# Shaping an antibody against a PqqD family protein

The antibody covers a patch of helices and a short loop on its target, a PqqD family protein from the Terrabacteria group. This surface mixes acidic side chains with small nonpolar ones, a tyrosine and an arginine. Structures and outcomes here are all computed, so read every effect on binding as a prediction rather than a measurement.

Target sequence: MKIKEGFLLRKMDGMGVVAPVGKASERFNGMATLNETGILLWETMQRETSRQGLIQALLAAYEVSEERAAQDVDAFLHKAREAGLVEE

Starting antibody variable domains: VH: QVQLQESGPGLVKPSETLSVTCTVSGGPILRRGYSWGWIRQPPGKGLEWIGSIDHSGTTYYNPSLKSRVTISVDTSKNQFSLKLSSVTAADTAVYYCARGRLRKDIENPKRRTLYFDHWGQGTLVTVSS VL: DIQMTQSPSTLSASVGDSVTITCRASQSIDDYLAWYQQKPGKAPKLLIYKASKLASGVPSRFSGSGSGTEFTLTISSLQPDDFATYYCQQTWSSPITFGQGTKLEIK

Predicted complex (target, then binder):
Amino acid sequence: MKIKEGFLLRKMDGMGVVAPVGKASERFNGMATLNETGILLWETMQRETSRQGLIQALLAAYEVSEERAAQDVDAFLHKAREAGLVEE
Amino acid sequence: QVQLQESGPGLVKPSETLSVTCTVSGGPILRRGYSWGWIRQPPGKGLEWIGSIDHSGTTYYNPSLKSRVTISVDTSKNQFSLKLSSVTAADTAVYYCARGRLRKDIENPKRRTLYFDHWGQGTLVTVSS
Amino acid sequence: DIQMTQSPSTLSASVGDSVTITCRASQSIDDYLAWYQQKPGKAPKLLIYKASKLASGVPSRFSGSGSGTEFTLTISSLQPDDFATYYCQQTWSSPITFGQGTKLEIK
């Protein structure tokens, strides 16, 4: 799974703003905000990856338990799928 | 397994530049979640952190040394190096290179933890006329 | 800079004893503390990170506790291999600083 093409992430002060660009702006007309862990997961999903790959990315960047990392990944994926941003 | 080995001249004259190179085997230097540090230990004394370089190439230096210290990476040789300029007898020490686990605190992400989980065997550098 | 003060400077003990080494920070460092073991002529070895978490391959007779400014390393049932110098290290703020060390000697 990965993030669909056509979205730009801009980082500012520990948060990220994602907006559609190009052809994606014809189908998606909003912006999304990401916290710091969301930015990491978004960047990791710019390439094909798995749920476990996302968990590993959090574990490599943060001092956090695998259980907490899995919860954060699942919450991120849930929101990204609801917004129609994920290519399975 | 990651292994680290220091190399460099064992004797440096006062006012000259001390140079030590760390060769890393068993993994690439520029890997997310890792940082590479230099720590020194004068004979019979404790440990002093000199500085480190993270996976993005950002360097962090001990303020007590920062005007004299340069840390650099050569990715083609999988090496990182320490240069310490204008040395005196007080710079005589065993110089260690080390790999650190670099992690953010998830509840306070401006805070980072750096724990050195792999060390080279150290090389003694003596500053003497 | 955050100063790390260890006590005692030297500790004598016998095989089979349990010992405690203390590390005090000059300001709160939460649990941003590690412990290292160093034998003569060798590099330090990571024992404990995040104040209480055991590093890979370290025997469970080593344990760490504390937060804020007061930290302890406990070694239960001392083995001959445990006679070494021990250092604490804070990672709360730059520069990274170490304690002056505690030498654990055979009685």
């Amino acid at each position: 799974m990965k993030i669909k093409e056509g979205f730009l992430l801009r980082k500012m002060d520990g948060m990220g703003v994602v907006a559609p660009v190009g052809k994606a702006s014809e189908r998606f007309n909003g912006m999304a905000t990401l916290n710091e862990t969301g930015i990491l997961l978004w960047e990791t999903m710019q390439r094909e990856t798995s749920r476990q790959g996302l968990i590993q990315a959090l574990l490599a960047a943060y001092e956090v338990s695998e259980e907490r990392a899995a919860q954060d990944v699942d919450a991120f994926l849930h929101k990204a799928r609801e917004a129609g941003l994920v290519e399975e | 397994q990651v292994q680290l080995q220091e190399s460099g001249p064992g004797l440096v004259k006062p006012s000259e530049t001390l140079s030590v190179t760390c060769t890393v085997s068993g993994g690439p230097i520029l890997r997310r979640g890792y940082s590479w540090g230099w720590i020194r230990q004068p004979p019979g004394k404790g440990l002093e952190w000199i500085g480190s370089i993270d996976h993005s190439g950002t360097t962090y230096y001990n303020p007590s040394l920062k005007s004299r210290v340069t840390i650099s990476v050569d990715t083609s040789k999988n090496q990182f190096s320490l240069k310490l300029s204008s040395v005196t007898a007080a710079d005589t020490a065993v110089y260690y290179c080390a790999r650190g686990r670099l992690r953010k605190d998830i509840e306070n992400p401006k805070r980072r933890t750096l724990y050195f989980d792999h060390w080279g065997q150290g090389t003694l550098v003596t500053v003497s006329s | 800079d955050i100063q790390m003060t260890q006590s005692p400077s030297t500790l004598s003990a016998s095989v089979g004893d349990s010992v405690t080494i203390t590390c005090r920070a000059s300001q709160s460092i939460d649990d941003y503390l590690a412990w290292y073991q160093q034998k003569p002529g060798k590099a330090p070895k990571l024992l404990i990170y995040k104040a209480s978490k055991l590093a890979s391959g370290v025997p469970s007779r080593f344990s760490g506790s504390g937060s804020g400014t007061e930290f302890t390393l406990t070694i239960s049932s001392l083995q001959p291999d445990d006679f070494a110098t021990y250092y604490c290290q804070q990672t709360w703020s730059s520069p990274i600083t170490f304690g002056q060390g505690t030498k654990l000697e055979i009685k």

Residues are numbered sequentially along each chain, not by an antibody scheme. Most starting contacts come from CDR-H3, the third heavy-chain binding loop, which lies against target residues Leu59 to Val64 and also reaches Glu36, Thr37 and Arg68. Each trial alters the template, meaning the best design so far, and is compared with it.

## Isoleucine in place of heavy-chain Lys104

Q: What happens with isoleucine at this CDR-H3 position?

A: The change is predicted to impair binding severely. Lys104 forms a salt bridge with target Glu36, rests against Tyr62 and makes backbone hydrogen bonds with Ala61 and Glu63. Isoleucine yields no reliable pose, plausibly because a short, uncharged branch cannot replace that salt bridge.

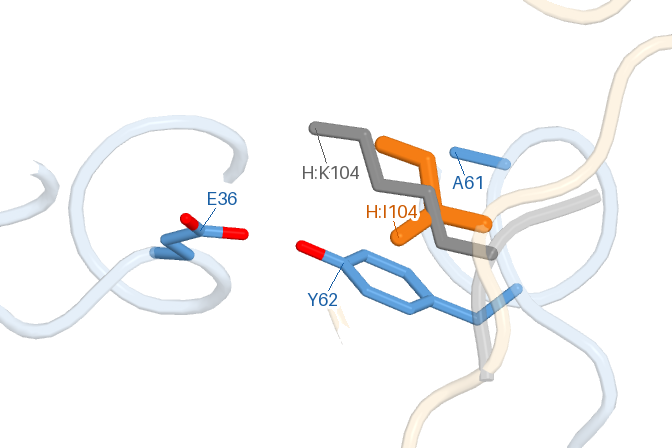
Isoleucine in place of heavy-chain Lys104 near target Glu36, Ala61 and Tyr62, with the old side chain gray, the new one orange and target residues blue. In every panel, a dashed line is a polar contact in that particular model; a bond that most other predictions lack is treated as absent in the text.

## Serine in place of heavy-chain Gly33

Q: How does serine fare here in CDR-H1?

A: Serine is predicted to impair binding. Gly33 only grazes target Ala60, and the variant cannot be placed with confidence. The loop may need glycine's small size or backbone freedom.

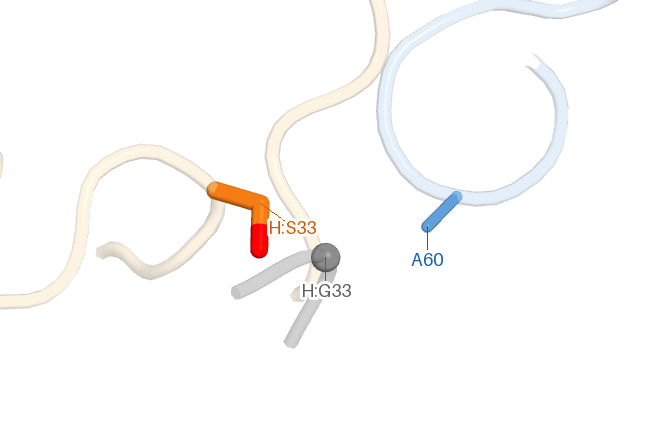
Serine in place of heavy-chain Gly33, with target Ala60.

## Asparagine in place of heavy-chain Asp105

Q: What follows when this CDR-H3 acid becomes an amide?

A: This change is predicted to improve binding, and Asn105 enters the template. Both residues merely brush target Tyr62, so contacts do not explain the gain. Shedding a negative charge may help on a surface bearing Glu36 and Glu63.

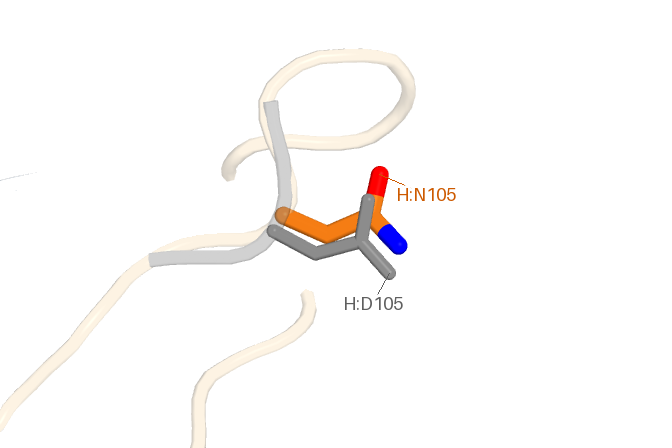
Asparagine in place of heavy-chain Asp105, with no target residue near enough to draw.

## Isoleucine in place of heavy-chain Arg103

Q: What does a branched, nonpolar residue do here in CDR-H3?

A: It is predicted to impair binding. Isoleucine lies against target Tyr62 and Glu63 just as arginine does, and light-chain Lys50 gains a salt bridge to Glu63. These contacts leave the loss unexplained.

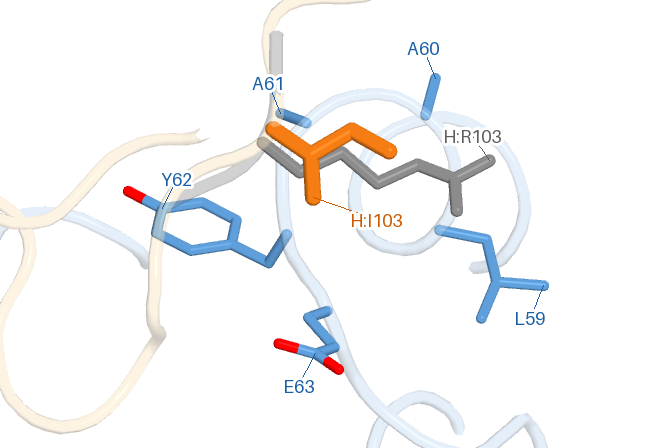
Isoleucine in place of heavy-chain Arg103, beside target Leu59 through Glu63.

## Aspartate in place of heavy-chain Arg103

Q: And if the charge at this position is reversed?

A: Aspartate is predicted to impair binding sharply. Arginine's contacts with target Tyr62 and Glu63 give way to an uncertain pose. Repulsion from Glu63 is a likely cause.

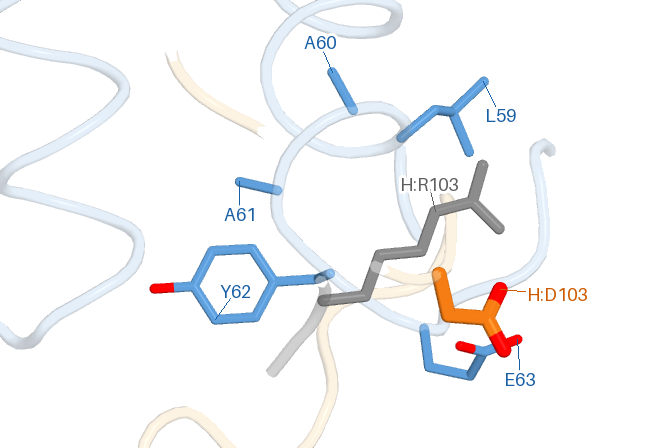
Aspartate in place of heavy-chain Arg103, laid onto the template's pose beside target Leu59 through Glu63.

## Isoleucine in place of heavy-chain Leu102

Q: What comes of moving the branch in this CDR-H3 side chain?

A: Predicted binding is about the same, so Leu102 stays. Either isomer only skims target Ala60 and Ala61. Heavy-chain Arg101 gains a hydrogen bond to the Ala60 backbone, without evident benefit.

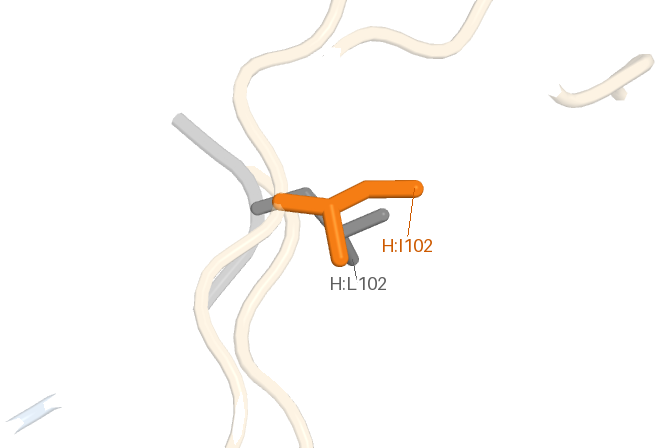
Isoleucine in place of heavy-chain Leu102, with no target residue within drawing range.

## Arginine in place of heavy-chain Lys104

Q: How does a different positive residue compare with lysine?

A: Arginine is predicted to impair binding. It keeps the salt bridge to target Glu36, the packing against Tyr62 and the backbone bonds to Ala61 and Glu63. Contacts offer no explanation, though its broad, flat tip may fit less comfortably than lysine's compact amine.

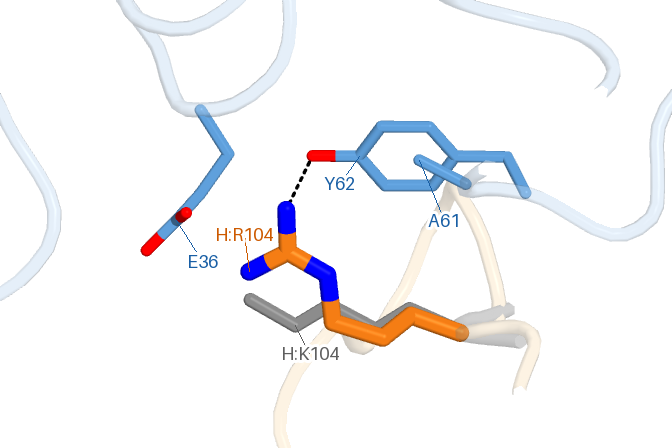
Arginine in place of heavy-chain Lys104, near target Glu36, Ala61 and Tyr62.

## Arginine in place of light-chain Lys53

Q: What does the same exchange do in CDR-L2?

A: It leaves predicted binding essentially unchanged, and Lys53 remains. In the current template, lysine is at the edge of contact with target Glu63, while arginine forms a salt bridge with it. An added ion pair does not always bring a gain.

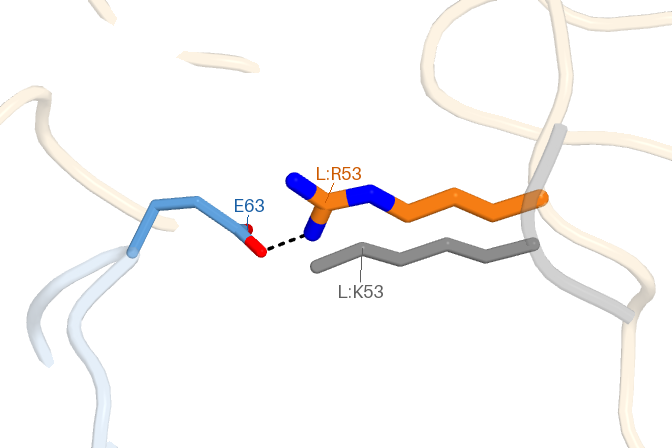
Arginine in place of light-chain Lys53, with target Glu63.

## Histidine in place of heavy-chain Lys104 and tryptophan in place of Glu107

Q: What is the effect of these two rings in CDR-H3?

A: Together they are predicted to impair binding greatly. In the template, Lys104 pairs with target Glu36 and Glu107 with target Arg68; the variant has no dependable pose. Losing both salt bridges could explain this, but neither change is tested alone.

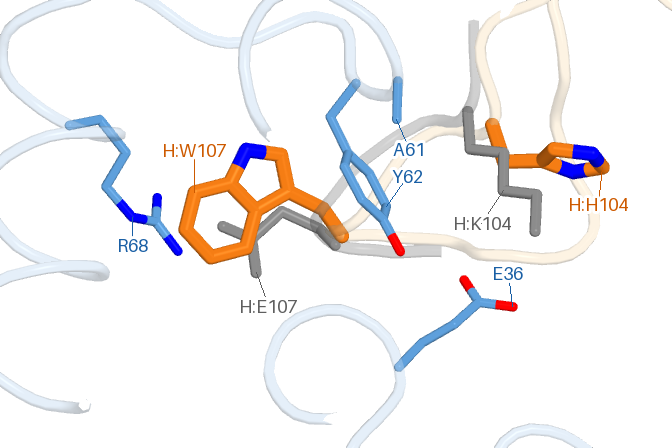
Histidine and tryptophan in place of heavy-chain Lys104 and Glu107, laid onto the template's pose near target Glu36, Ala61, Tyr62 and Arg68.

## Methionine in place of heavy-chain Ile106

Q: What does a longer, flexible side chain do at this CDR-H3 position?

A: Little difference in binding is predicted, and the template keeps isoleucine. Both residues nestle against target Thr37, Tyr62 and Val64. Methionine also reaches Arg68, apparently to little effect.

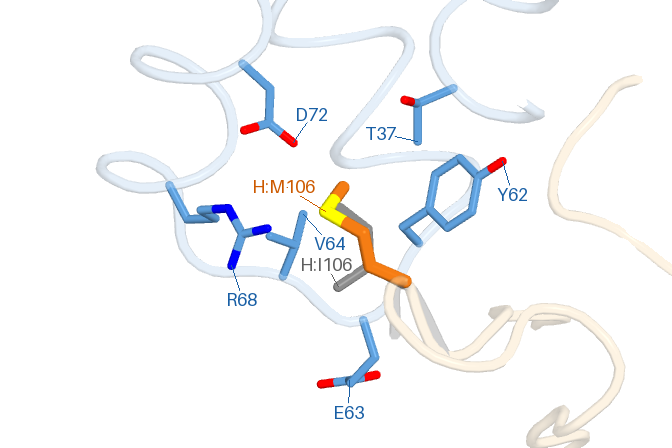
Methionine in place of heavy-chain Ile106, among target Thr37, Tyr62, Glu63, Val64, Arg68 and Asp72.

## Phenylalanine in place of heavy-chain Arg103

Q: How does an aromatic ring fare at position 103?

A: The ring is predicted to impair binding. It keeps arginine's contact with target Tyr62 but loses that with Glu63, perhaps because it is too rigid to follow the surface. Light-chain Lys50 again gains a salt bridge to Glu63, which does not make up the loss.

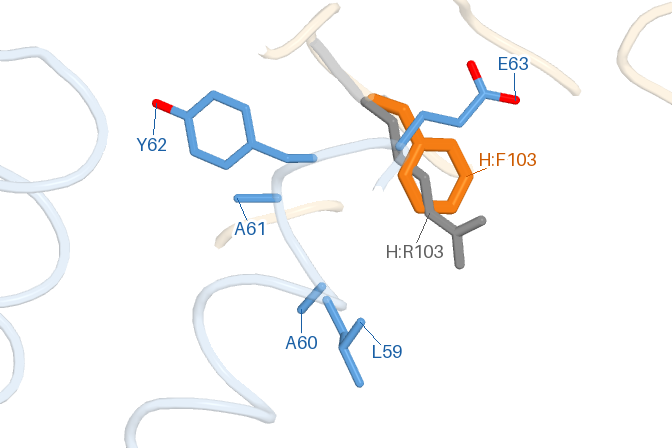
Phenylalanine in place of heavy-chain Arg103, beside target Leu59 through Glu63.

## Leucine in place of heavy-chain Arg103 and arginine in place of Thr113

Q: What happens when CDR-H3 loses one arginine and gains another?

A: The pair is predicted to improve binding, and both changes join the template. Position 103 shifts from target Tyr62 and Glu63 to Ala61 and Tyr62, a reasonable setting for nonpolar leucine. Where Thr113 hardly meets Glu63, Arg113 lies against it and forms a salt bridge. Light-chain Lys50 pairs with Glu63 too. Neither change is isolated, so the credit belongs to the pair.

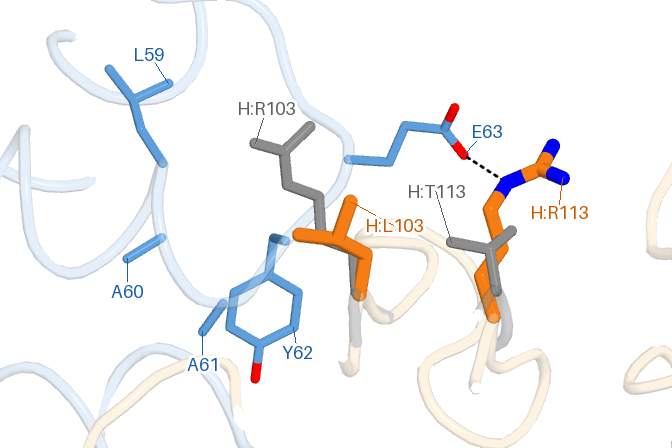
Leucine and arginine in place of heavy-chain Arg103 and Thr113, beside target Leu59 through Glu63.

## Tryptophan in place of heavy-chain Leu103

Q: What does the largest side chain do here?

A: Tryptophan is predicted to impair binding. Leucine touches target Ala61 and Tyr62, whereas tryptophan keeps only Tyr62. As with phenylalanine, a bulky ring seems a poor fit.

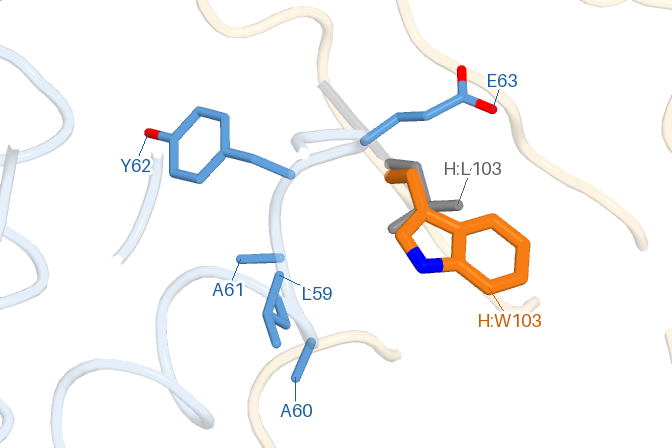
Tryptophan in place of heavy-chain Leu103, beside target Leu59 through Glu63.

## Asparagine in place of heavy-chain Arg113

Q: How does a neutral, polar residue compare at position 113?

A: This change is predicted to impair binding. Asparagine still rests on target Glu63, but a hydrogen bond replaces the salt bridge. Although heavy-chain Leu103 gains contact with Glu63, the loss suggests that arginine's charge or reach matters.

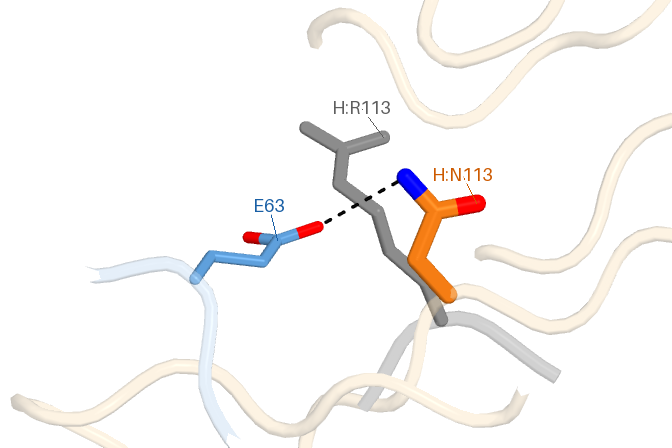
Asparagine in place of heavy-chain Arg113, with target Glu63.

## Histidine in place of heavy-chain Pro109

Q: What results from exchanging this CDR-H3 proline for histidine?

A: Histidine is predicted to impair binding. It keeps proline's contact with target Glu36, adds a hydrogen bond to it and reaches Tyr62, while heavy-chain Leu103 picks up Glu63. The added contacts cannot account for a loss; proline may hold the loop in a useful shape.

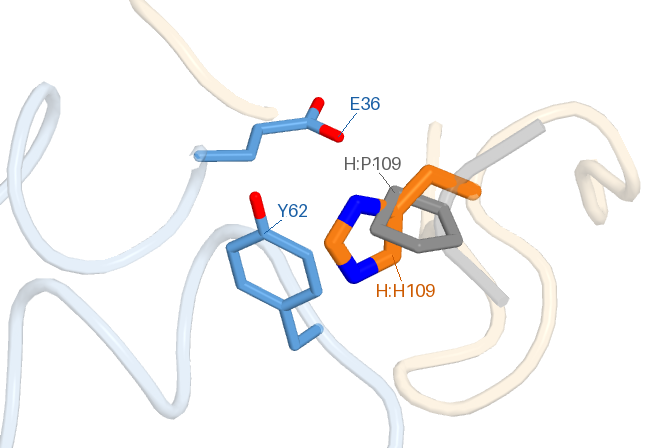
Histidine in place of heavy-chain Pro109, near target Glu36 and Tyr62.

## Tyrosine in place of heavy-chain Ile106

Q: What does a ring with a hydroxyl do at position 106?

A: Tyrosine is predicted to improve binding and enters the template. It retains isoleucine's contacts with target Thr37, Tyr62 and Val64, extends to Arg68 and Asp72, and hydrogen-bonds to Asp72. Heavy-chain Pro109 also gains contact with Tyr62. Since methionine reaches Arg68 without benefit, the ring's shape or the bond to Asp72 is the likelier explanation.

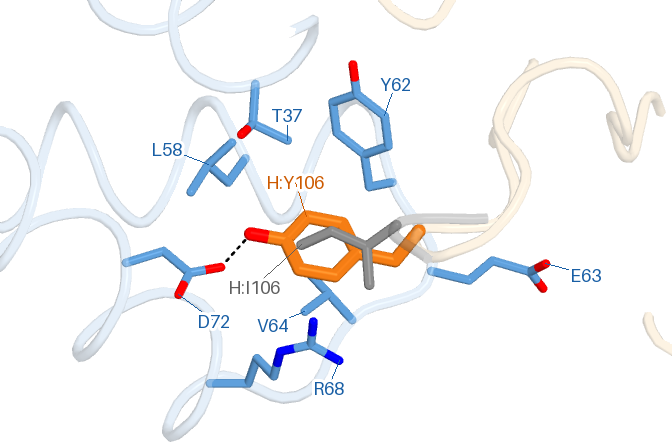
Tyrosine in place of heavy-chain Ile106, among target Thr37, Leu58, Tyr62, Glu63, Val64, Arg68 and Asp72.

## The resulting design

The best design carries heavy-chain Leu103, Asn105, Tyr106 and Arg113, with the light chain unchanged. It is predicted to bind far better than the starting antibody, and its modeled interface is moderately confident.

Final sequences: VH: QVQLQESGPGLVKPSETLSVTCTVSGGPILRRGYSWGWIRQPPGKGLEWIGSIDHSGTTYYNPSLKSRVTISVDTSKNQFSLKLSSVTAADTAVYYCARGRLLKNYENPKRRRLYFDHWGQGTLVTVSS VL: DIQMTQSPSTLSASVGDSVTITCRASQSIDDYLAWYQQKPGKAPKLLIYKASKLASGVPSRFSGSGSGTEFTLTISSLQPDDFATYYCQQTWSSPITFGQGTKLEIK

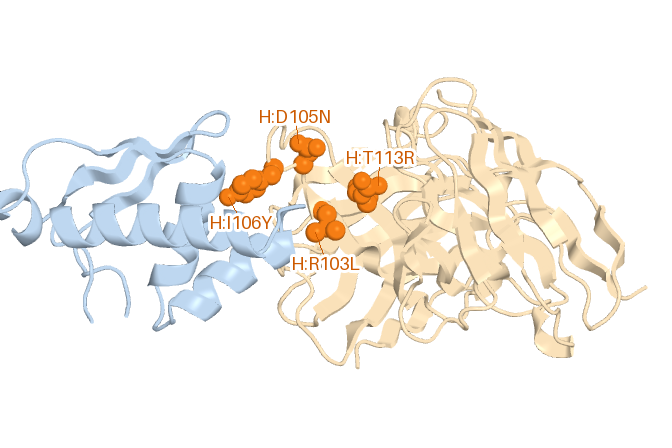
The final complex, with the target pale blue, the antibody pale orange and side chains that differ from the start as orange spheres.

## What this target wants

The predictions favor positive side chains facing the target's glutamates. Heavy-chain Lys104 pairs with Glu36 while its backbone bonds to Ala61 and Glu63, and even arginine serves less well there. Heavy-chain Arg113 and light-chain Lys50 pair with Glu63. The final model also links heavy-chain Arg32 to Glu43, Glu107 to Arg68 and Arg101 to the Ala60 backbone, though none of those three is changed on its own.

Around target Tyr62, the predictions favor shape-matched packing from the heavy chain: leucine at 103 when combined with Arg113, proline at 109, and tyrosine at 106, whose ring covers Thr37 and Val64 while its hydroxyl can reach Asp72. They also prefer neutral asparagine to aspartate at 105, and glycine to serine at 33.

They argue against replacing heavy-chain Lys104, removing the charge at 113, or putting aspartate, isoleucine or a bulky ring at 103. Extra contacts alone are no assurance of better predicted binding.